# Tuning a nanobody against holo-[acyl-carrier-protein] synthase

The target is a holo-[acyl-carrier-protein] synthase from Lachnospiraceae, an enzyme that attaches a phosphopantetheine arm to acyl carrier protein. The site is mostly helical, with aromatic and aliphatic side chains interspersed with charged ones.

Target sequence: MILGIGIDTIEIARVLRACERSSHFVERTYTPEEIAQFEGHKVRKASDFAAKEAVAKAFRTGFYQCEPREIEVLRGELEEPYVRLYGKAKKIAKRLGITQIHISITNTKDEVTAFVVATDEKEAALQPLYDE

Starting nanobody sequence: QVQLVESGGGSVQAGGSLRLSCAASGSISDFIIVGWYRQAPGKQRELVAAITLFLAPEYADFVKGRFTISRDNAKNTVYLQMNSLKPEDTAVYYCKASYDWNPLSESDEDYWGQGTQVTVSS

Modelled complex:
Amino acid sequence: MILGIGIDTIEIARVLRACERSSHFVERTYTPEEIAQFEGHKVRKASDFAAKEAVAKAFRTGFYQCEPREIEVLRGELEEPYVRLYGKAKKIAKRLGITQIHISITNTKDEVTAFVVATDEKEAALQPLYDE
Amino acid sequence: QVQLVESGGGSVQAGGSLRLSCAASGSISDFIIVGWYRQAPGKQRELVAAITLFLAPEYADFVKGRFTISRDNAKNTVYLQMNSLKPEDTAVYYCKASYDWNPLSESDEDYWGQGTQVTVSS
């Protein structure tokens, strides 16, 4: 069953500038693993942020009740995006009965769009959403 | 180090309008949140409105559409347009810049302005 949906579009240059200007923005927004995956893929700074926003919208919380770094966006072996949840974001997902987050990300030269569908399905996940 | 200077406070009659400004000595885009808070005598400081670089503004419930927060990045300034003012809006209004994503958290790294008085008479 679909339990939530979220979409976010963001200008790539604005996120890249925020990352360049403030180590606090980077440290408060991204996990060490996400930062490691930015190597050679600078657009991921913006696409991961858009994905975090789309997830927060699917929770109907925004970043007010959880932090962006608690919504980790990674790439698998085929470069497919997937989400892991920690801390307060994990607690929200459990409360809502969410067990999977399906994500699609696209960009133009200037903007990134992330789309998220949150579900209660268990058998389709190649990457677990959170640790039990 | 960033300094914040509020202006635009003053006295108005109920139903009137004021526009508060918060000018920063550095780039406000270095912060995750810039927000307006208020404190009436004998009361605790409370959130009025907050804005980030990328997200829609957030407002306290008591605002009820009367106030609008906005930013002008070229001027390093954040504004609070206050319409339909009521006597209960009387307070000192403070600007805060923060590296925290939660406008209700407090940190030693937060920067506060000195405040501007808003007085709304019946």
């Amino acid at each position: 069953m679909i339990l939530g949906i979220g979409i976010d579009t963001i200008e790539i240059a604005r996120v890249l500038r925020a990352c360049e200007r403030s180590s606090h923005f980077v440290e408060r927004t991204y996990t060490p693993e996400e930062i490691a995956q930015f190597e050679g893929h600078k657009v991921r700074k913006a696409s991961d942020f858009a994905a975090k926003e789309a997830v927060a919208k699917a929770f109907r919380t925004g970043f007010y009740q959880c932090e962006p770094r608690e919504i980790e966006v990674l790439r698998g072996e085929l470069e497919e995006p997937y989400v892991r949840l920690y801390g307060k974001a994990k607690k929200i997902a459990k409360r809502l009965g969410i067990t999977q987050i399906h994500i699609s990300i696209t960009n133009t030269k200037d903007e990134v769009t992330a789309f998220v569908v949150a579900t209660d399905e268990k058998e389709a996940a190649l990457q677990p959403l959170y640790d039990e | 180090q960033v300094q914040l200077v509020e202006s635009g406070g003053g006295s108005v009659q109920a139903g009137g309008s004021l526009r508060l400004s918060c000018a920063a000595s550095g780039s406000i885009s270095d912060f995750i949140i810039v927000g307006w808070y208020r404190q009436a005598p004998g009361k605790q400081r409370e959130l009025v409105a907050a804005i980030t670089l990328f997200l829609a503004p957030e407002y306290a419930d008591f605002v009820k559409g009367r106030f609008t927060i906005s930013r002008d990045n070229a001027k390093n300034t954040v504004y609070l347009q206050m319409n339909s003012l009521k006597p209960e809006d009387t307070a000192v209004y403070y600007c805060k810049a923060s590296y925290d994503w939660n406008p209700l958290s407090e940190s030693d790294e937060d920067y506060w302005g000195q405040g501007t008085q808003v007085t709304v008479s019946s």

All structures and outcomes here come from computation, not measurement. Residues are numbered sequentially along each chain, without an antibody numbering scheme.

In the starting model, binder Phe54 in CDR2 rests against target Ile10, Arg14, Val15, Phe25 and Phe49. Binder Trp101 in CDR3 meets target Phe25, Arg28, Phe49, Phe63 and Pro68, and hydrogen-bonds to Thr29. Each variant is built from and compared with the parent, meaning the best design so far.

## 1. Positions 29 and 104

Phenylalanine in place of Ser29, with isoleucine in place of Leu104, gives worse predicted binding than the parent. In CDR1, position 29 trades a glancing touch on target Arg21 for one on Arg14. In CDR3, the isoleucine grazes target Tyr64, where leucine had no lasting partner.

The pose shifts, and binder Trp101 leaves target Phe49 while picking up Glu67. That rearrangement may be the cost, but neither substitution can be blamed alone. Both are dropped.

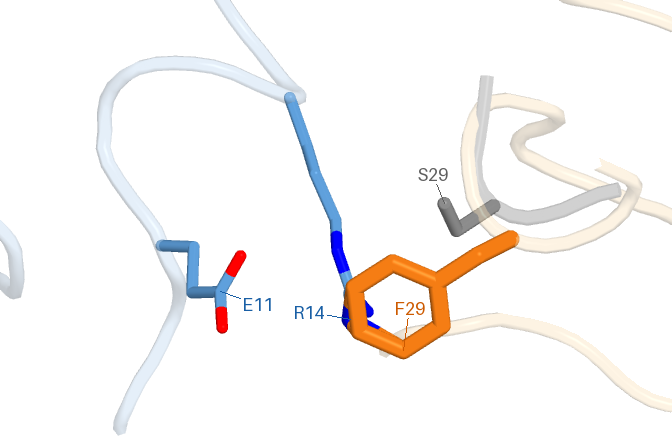
Phenylalanine (orange) in place of Ser29 (gray) near target Glu11 and Arg14 (blue), with the old binder laid onto the new pose. In every panel, a dashed line is a polar contact in that particular model; some don't hold up in repeat predictions, and the text doesn't count them.

## 2. Position 53

With lysine in place of Leu53, binding is expected to be compromised. This CDR2 leucine hydrogen-bonds through its backbone to target Arg14, whereas the variant cannot be placed reliably. A positive charge near that arginine may be unwelcome in this parent, though no dependable new contacts confirm it. The parent stays.

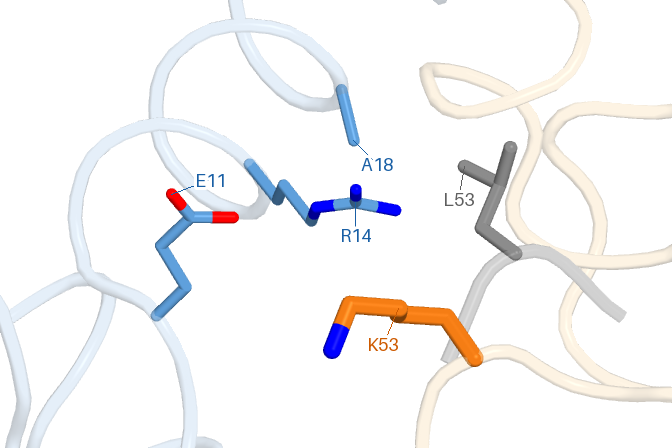
Lysine in place of Leu53, with target Glu11, Arg14 and Ala18.

## 3. Position 101

The model says glutamine in place of Trp101 greatly weakens the interface. The tryptophan spans the patch around target Phe25, Phe49 and Pro68, and without it no convincing pose emerges. Glutamine can form hydrogen bonds but lacks the broad, flat indole ring, which suggests that this surface matters. Tryptophan is retained.

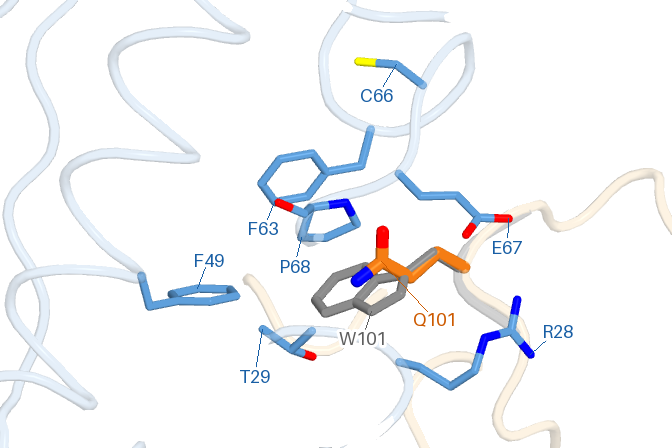
Glutamine in place of Trp101, laid onto the parent's pose, with target residues including Arg28, Thr29, Phe49 and Pro68.

## 4. Positions 55 and 99

The variant with isoleucine in place of Leu55 and serine in place of Tyr99 is predicted to bind far less tightly than the parent. The CDR2 leucine lay against target Glu53 and the CDR3 tyrosine against target His24; the variant's placement is uncertain. Either branching close to the backbone or the missing ring could be responsible. Neither substitution is kept.

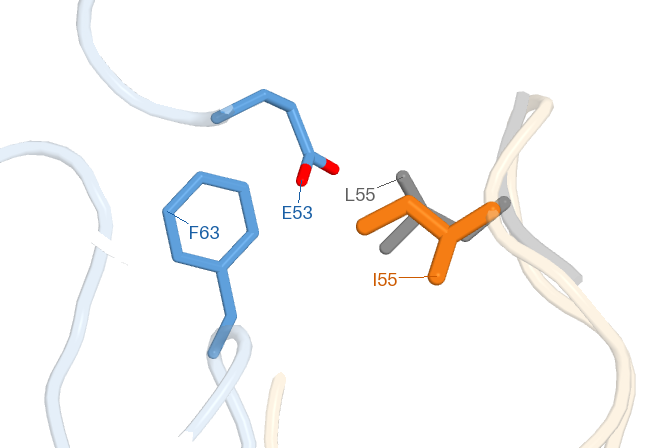
Isoleucine in place of Leu55, laid onto the parent's pose, with target Glu53 and Phe63.

## 5. Position 100

With tryptophan in place of Asp100, predicted affinity falls sharply. This CDR3 aspartate forms a salt bridge with target Arg28, while also lying near the negative charge of target Glu67. The variant has no trustworthy pose and is discarded. It removes a charge and adds bulk beside binder Trp101, and this result alone cannot separate the two effects.

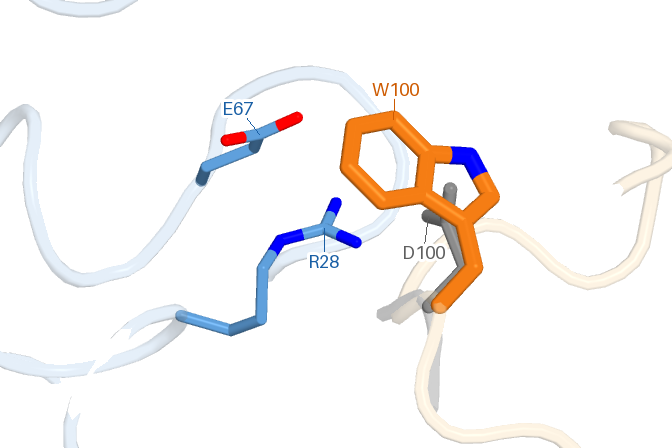
Tryptophan in place of Asp100, laid onto the parent's pose, with target Arg28 and Glu67.

## 6. Position 102

Threonine in place of Asn102 comes out about equal to the parent in predicted binding. This CDR3 residue goes from brushing target Tyr64 to brushing Arg28, and the binder repositions. Binder Trp101 gains a backbone hydrogen bond to target Arg28 but loses Phe25 and Phe49, while binder Tyr99 leaves target His24. The contacts do not readily explain why these losses cost so little. The parent is unchanged.

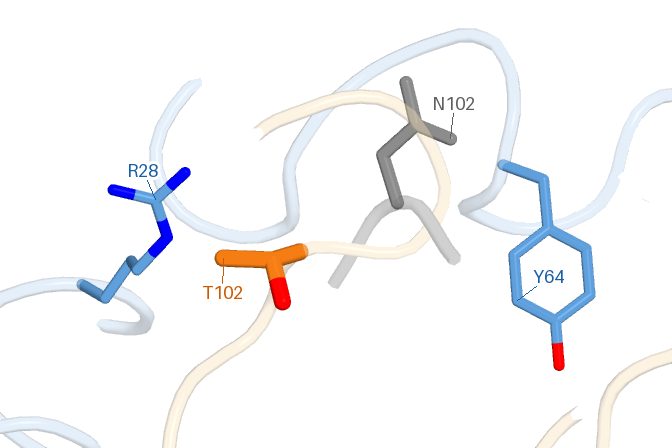
Threonine in place of Asn102, with target Arg28 and Tyr64.

## 7. Positions 52 and 55

With valine in place of Thr52 and arginine in place of Leu55, binding is expected to improve. Both lie in CDR2, and position 52 makes no consistent target contact before or after. Where leucine simply rested on target Glu53, arginine forms a salt bridge with it and also lies against target Phe63.

Arginine suits such a spot, offering a positive charge to the acid and a long side chain to the ring. It is the plausible source of the gain, although the valine's share is not isolated. Both substitutions pass into the new parent.

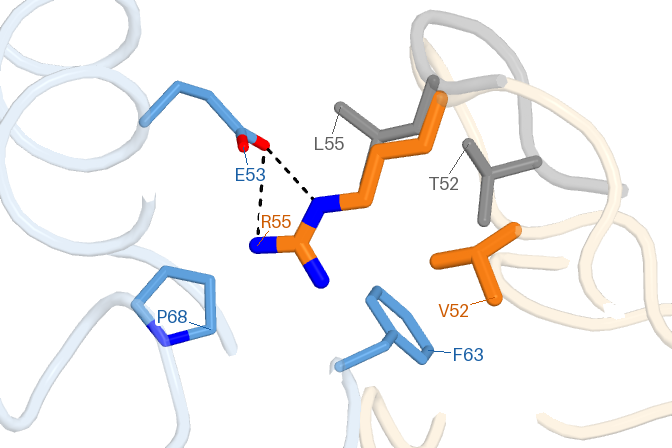
Arginine in place of Leu55 and valine in place of Thr52, with target Glu53, Phe63 and Pro68.

## 8. Position 54

In the model, tyrosine in place of Phe54 severely weakens the interface. In this parent, the phenylalanine nestles among target Ile10, Arg14, Val15, Ala18, Phe25 and Phe49. Tyrosine keeps only Ile10 and Arg14, and as the pose shifts, binder Leu53 and Trp101 both lose target Phe25. The added hydroxyl probably finds too little room, or no polar partner, in this largely nonpolar pocket. Phenylalanine stays.

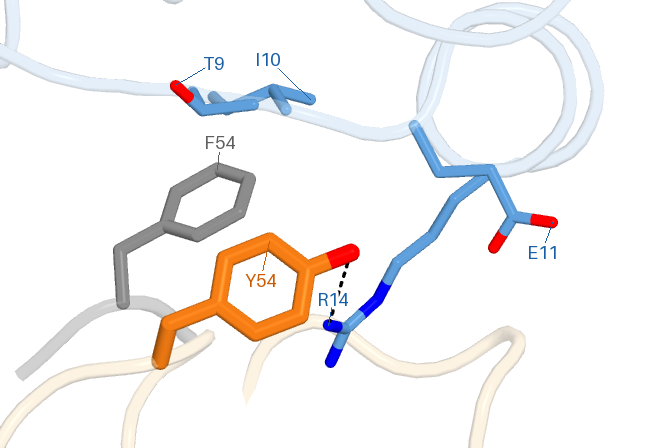
Tyrosine in place of Phe54 near target Thr9, Ile10, Glu11 and Arg14, with the old binder laid onto the new pose.

## 9. Position 100

The variant with serine in place of Asp100 is expected to bind about as well as the parent. The salt bridge to target Arg28 dwindles to a light touch. Binder Ile32 also loses target Phe25, and binder Trp101 loses its hydrogen bond to target Thr29.

Relief of repulsion from target Glu67 may offset these losses. The salt bridge thus appears dispensable, which points to bulk as the trouble with tryptophan in variant 5. The parent keeps aspartate.

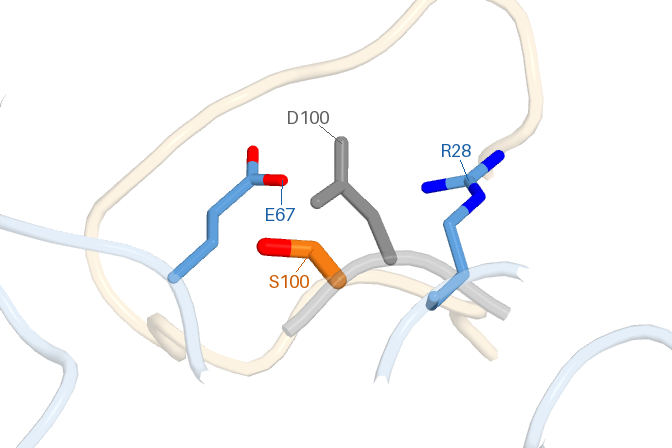
Serine in place of Asp100, with target Arg28 and Glu67.

## 10. Position 101

With methionine in place of Trp101, computed affinity drops steeply. Tryptophan covered target Phe25, Arg28, Phe49 and Pro68 and hydrogen-bonded to Thr29; methionine reaches only Pro68. The binder moves, and its Phe54 loses target Ala18. Together with the glutamine result, this suggests that neither polarity nor a flexible hydrophobic chain can replace the indole. The parent stands.

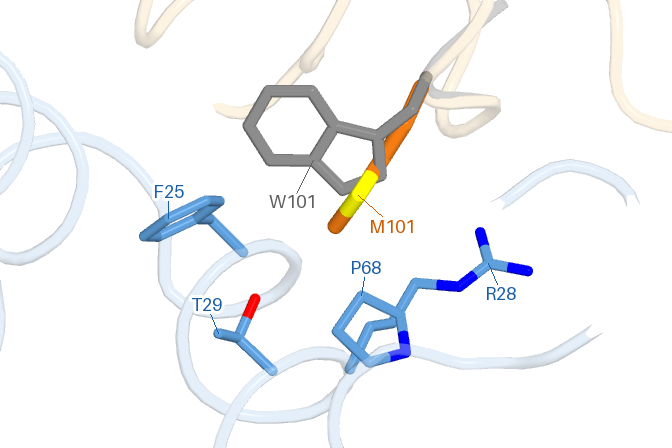
Methionine in place of Trp101 near target Phe25, Arg28, Thr29 and Pro68, with the old binder laid onto the new pose.

## 11. Positions 54 and 103

Tyrosine in place of Phe54, with serine in place of Pro103, gives far worse predicted binding. The phenylalanine filled its nonpolar pocket and the CDR3 proline leaned on target Tyr64, but the variant cannot be positioned with confidence. Tyrosine alone caused a large loss in variant 8, so little can be learned about the serine. Both are set aside.

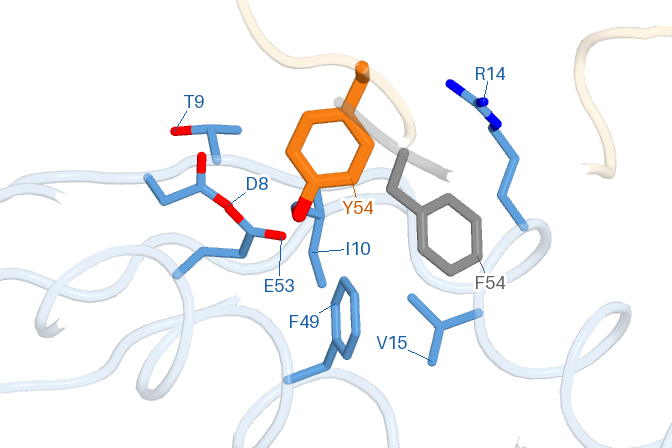
Tyrosine in place of Phe54, with target residues including Ile10, Arg14, Val15 and Phe49.

## 12. Position 55

With tyrosine in place of Arg55, binding is expected to suffer. Tyrosine contacts target Phe49 and Glu53 and hydrogen-bonds to the latter, but gives up the salt bridge and the contact with target Phe63. Binder Phe54 also loses target Phe25, and binder Trp101 its hydrogen bond to target Thr29. A neutral donor seems a poorer match for the acid than a cation, and arginine remains.

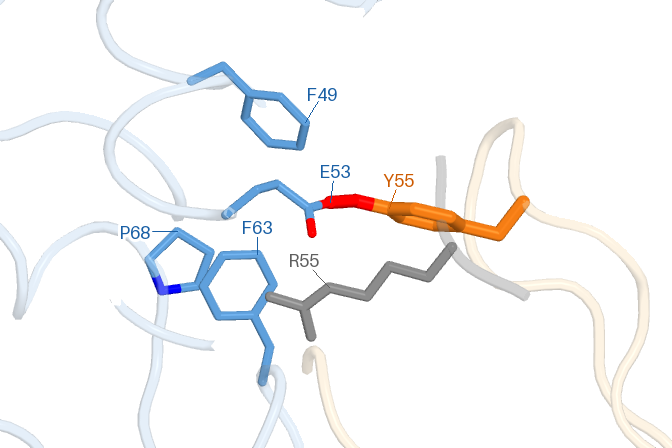
Tyrosine in place of Arg55, with target Phe49, Glu53, Phe63 and Pro68.

## 13. Position 32

The model says tryptophan in place of Ile32 makes the interface much weaker. This CDR1 isoleucine sits against target Phe25. Tryptophan keeps that contact and adds target Phe49, but the pose changes. Binder Phe54 and Trp101 already use both rings, so another large side chain may crowd them: an extra contact need not mean a better fit. Isoleucine is kept.

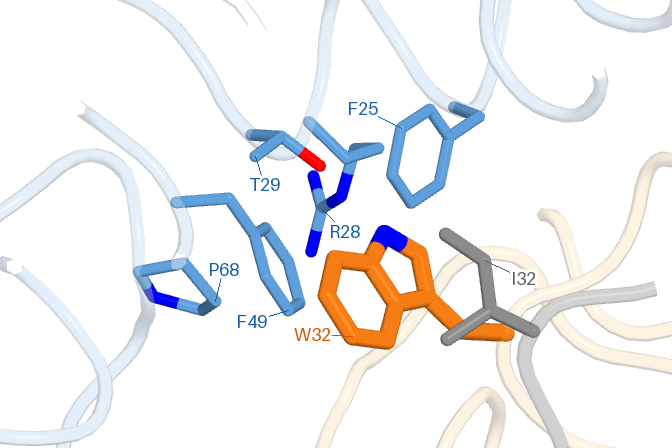
Tryptophan in place of Ile32, with target Phe25, Arg28, Thr29, Phe49 and Pro68.

## 14. Position 53

The variant with lysine in place of Leu53 is predicted to bind more tightly than the parent. Both side chains lie against target Phe25, so the contacts do not explain the gain. Lysine may pack with its hydrocarbon stem while leaving its charged tip in water.

The same substitution fared worse in variant 2, before the binder carried Val52 and Arg55, so its effect appears to depend on its CDR2 neighbors. Lys53 joins the parent.

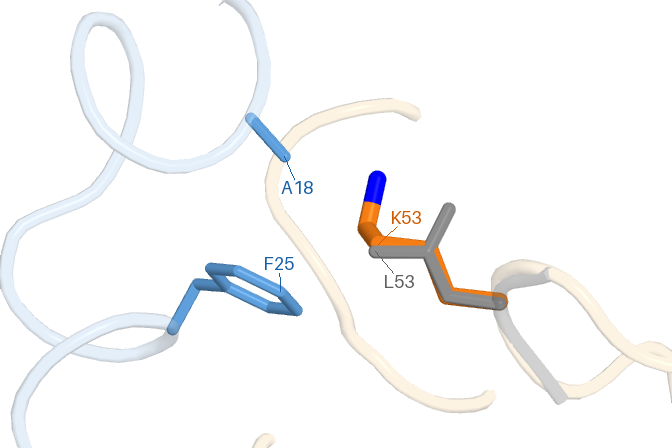
Lysine in place of Leu53, with target Ala18 and Phe25.

## 15. Position 100

With lysine in place of Asp100, expected affinity falls a long way. The salt bridge with target Arg28 gives way to two positive charges close together. That arginine gains contact with binder Tyr99 and a salt bridge with binder Glu109, but parts from binder Ile32 and Trp101. Since serine was tolerated here, repulsion and added length are likelier causes than the missing acid. Aspartate stays.

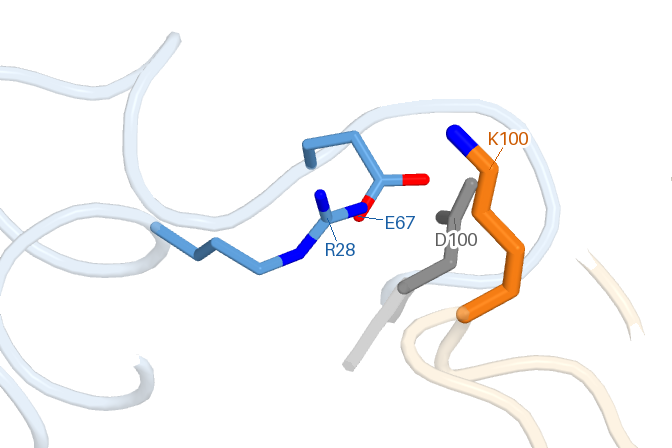
Lysine in place of Asp100, with target Arg28 and Glu67.

## 16. Position 103

Arginine in place of Pro103 is predicted to bind worse than the parent. Both residues rest on target Tyr64, but binder Asn102 loses a hydrogen bond to that tyrosine's backbone, and binder Trp101 loses its packing against target Thr29. Proline restricts the backbone and may hold CDR3 in a shape that serves its neighbors. It is retained.

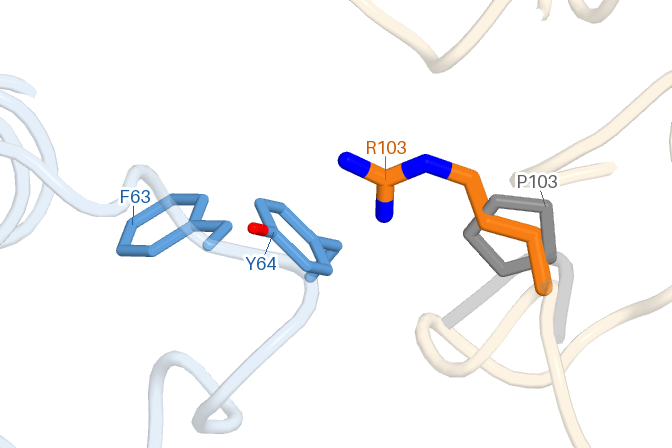
Arginine in place of Pro103, with target Phe63 and Tyr64.

## 17. Position 54

With tyrosine in place of Phe54, now beside Lys53, binding is expected to be badly compromised. The parent's phenylalanine still occupies the pocket around target Ile10, Val15, Ala18, Phe25 and Phe49, while the variant finds no reliable pose. The changed neighbor apparently does nothing to accommodate the hydroxyl, and the parent stands.

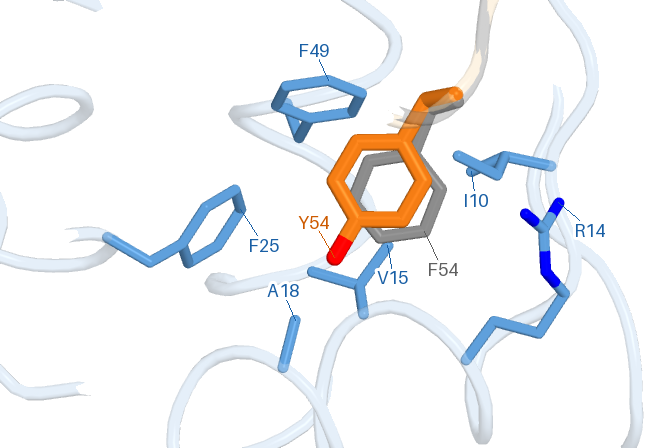
Tyrosine in place of Phe54, laid onto the parent's pose, with target Ile10, Arg14, Val15, Ala18, Phe25 and Phe49.

## 18. Position 58

The model says lysine in place of Glu58 strengthens the interface. This CDR2 glutamate lay against target Tyr64, which the lysine only skims. Binder Arg55 now reaches that tyrosine, while binder Ile32 loses target Arg28. Reversing a nearby charge may free the arginine to settle against the ring, though this is an inference. Lys58 is carried forward.

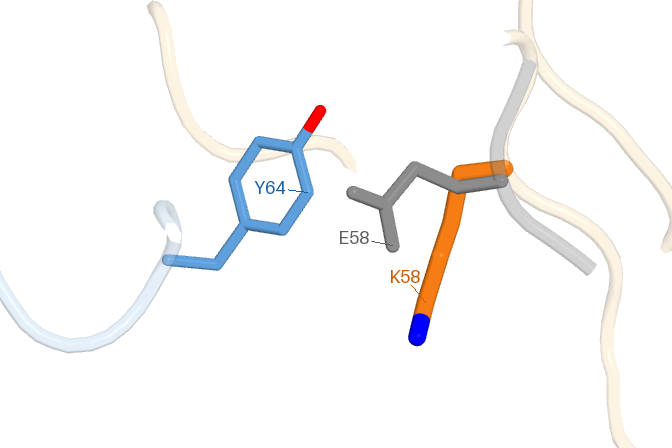
Lysine in place of Glu58, with target Tyr64.

## The resulting design and what the target favors

The best design overall is variant 18, which differs from the start by Val52, Lys53, Arg55 and Lys58, all in CDR2. Its interface is modelled with confidence, and it is predicted to bind far better than the starting nanobody.

Final sequence: QVQLVESGGGSVQAGGSLRLSCAASGSISDFIIVGWYRQAPGKQRELVAAIVKFRAPKYADFVKGRFTISRDNAKNTVYLQMNSLKPEDTAVYYCKASYDWNPLSESDEDYWGQGTQVTVSS

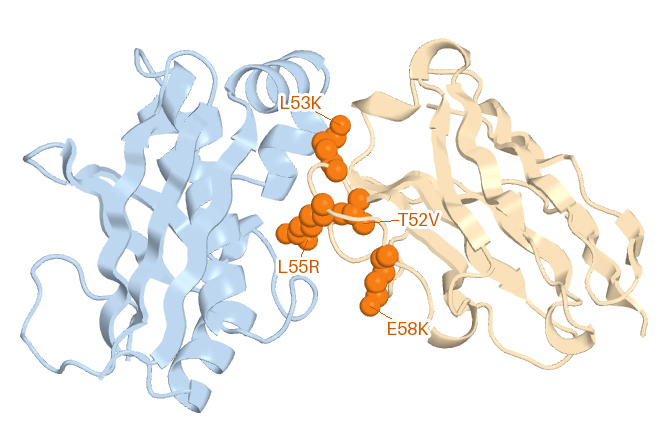
The whole final complex, with the target pale blue, the binder pale orange and the side chains that differ from the start as orange spheres.

The predictions favor two aromatic anchors on the binder: phenylalanine at 54 in the nonpolar pocket, and tryptophan at 101 covering target Phe25, Phe49 and Pro68 while hydrogen-bonding to Thr29. They prefer arginine at 55, paired with target Glu53, along with isoleucine at 32 against target Phe25 and proline at 103 against target Tyr64. With binder Val52 and Arg55 present, lysine helps at 53 and then at 58. Binder Asp30, Val52 and Tyr99 meet target Arg21, Tyr64 and His24 respectively, but their individual contributions are untested.

At binder position 100, beside target Arg28, the predictions accept a small side chain, aspartate or serine, and disfavor a bulky or positive one. They also argue against adding a hydroxyl to the ring at 54, putting tryptophan at 32, or trading the indole at 101 for a smaller, flexible chain.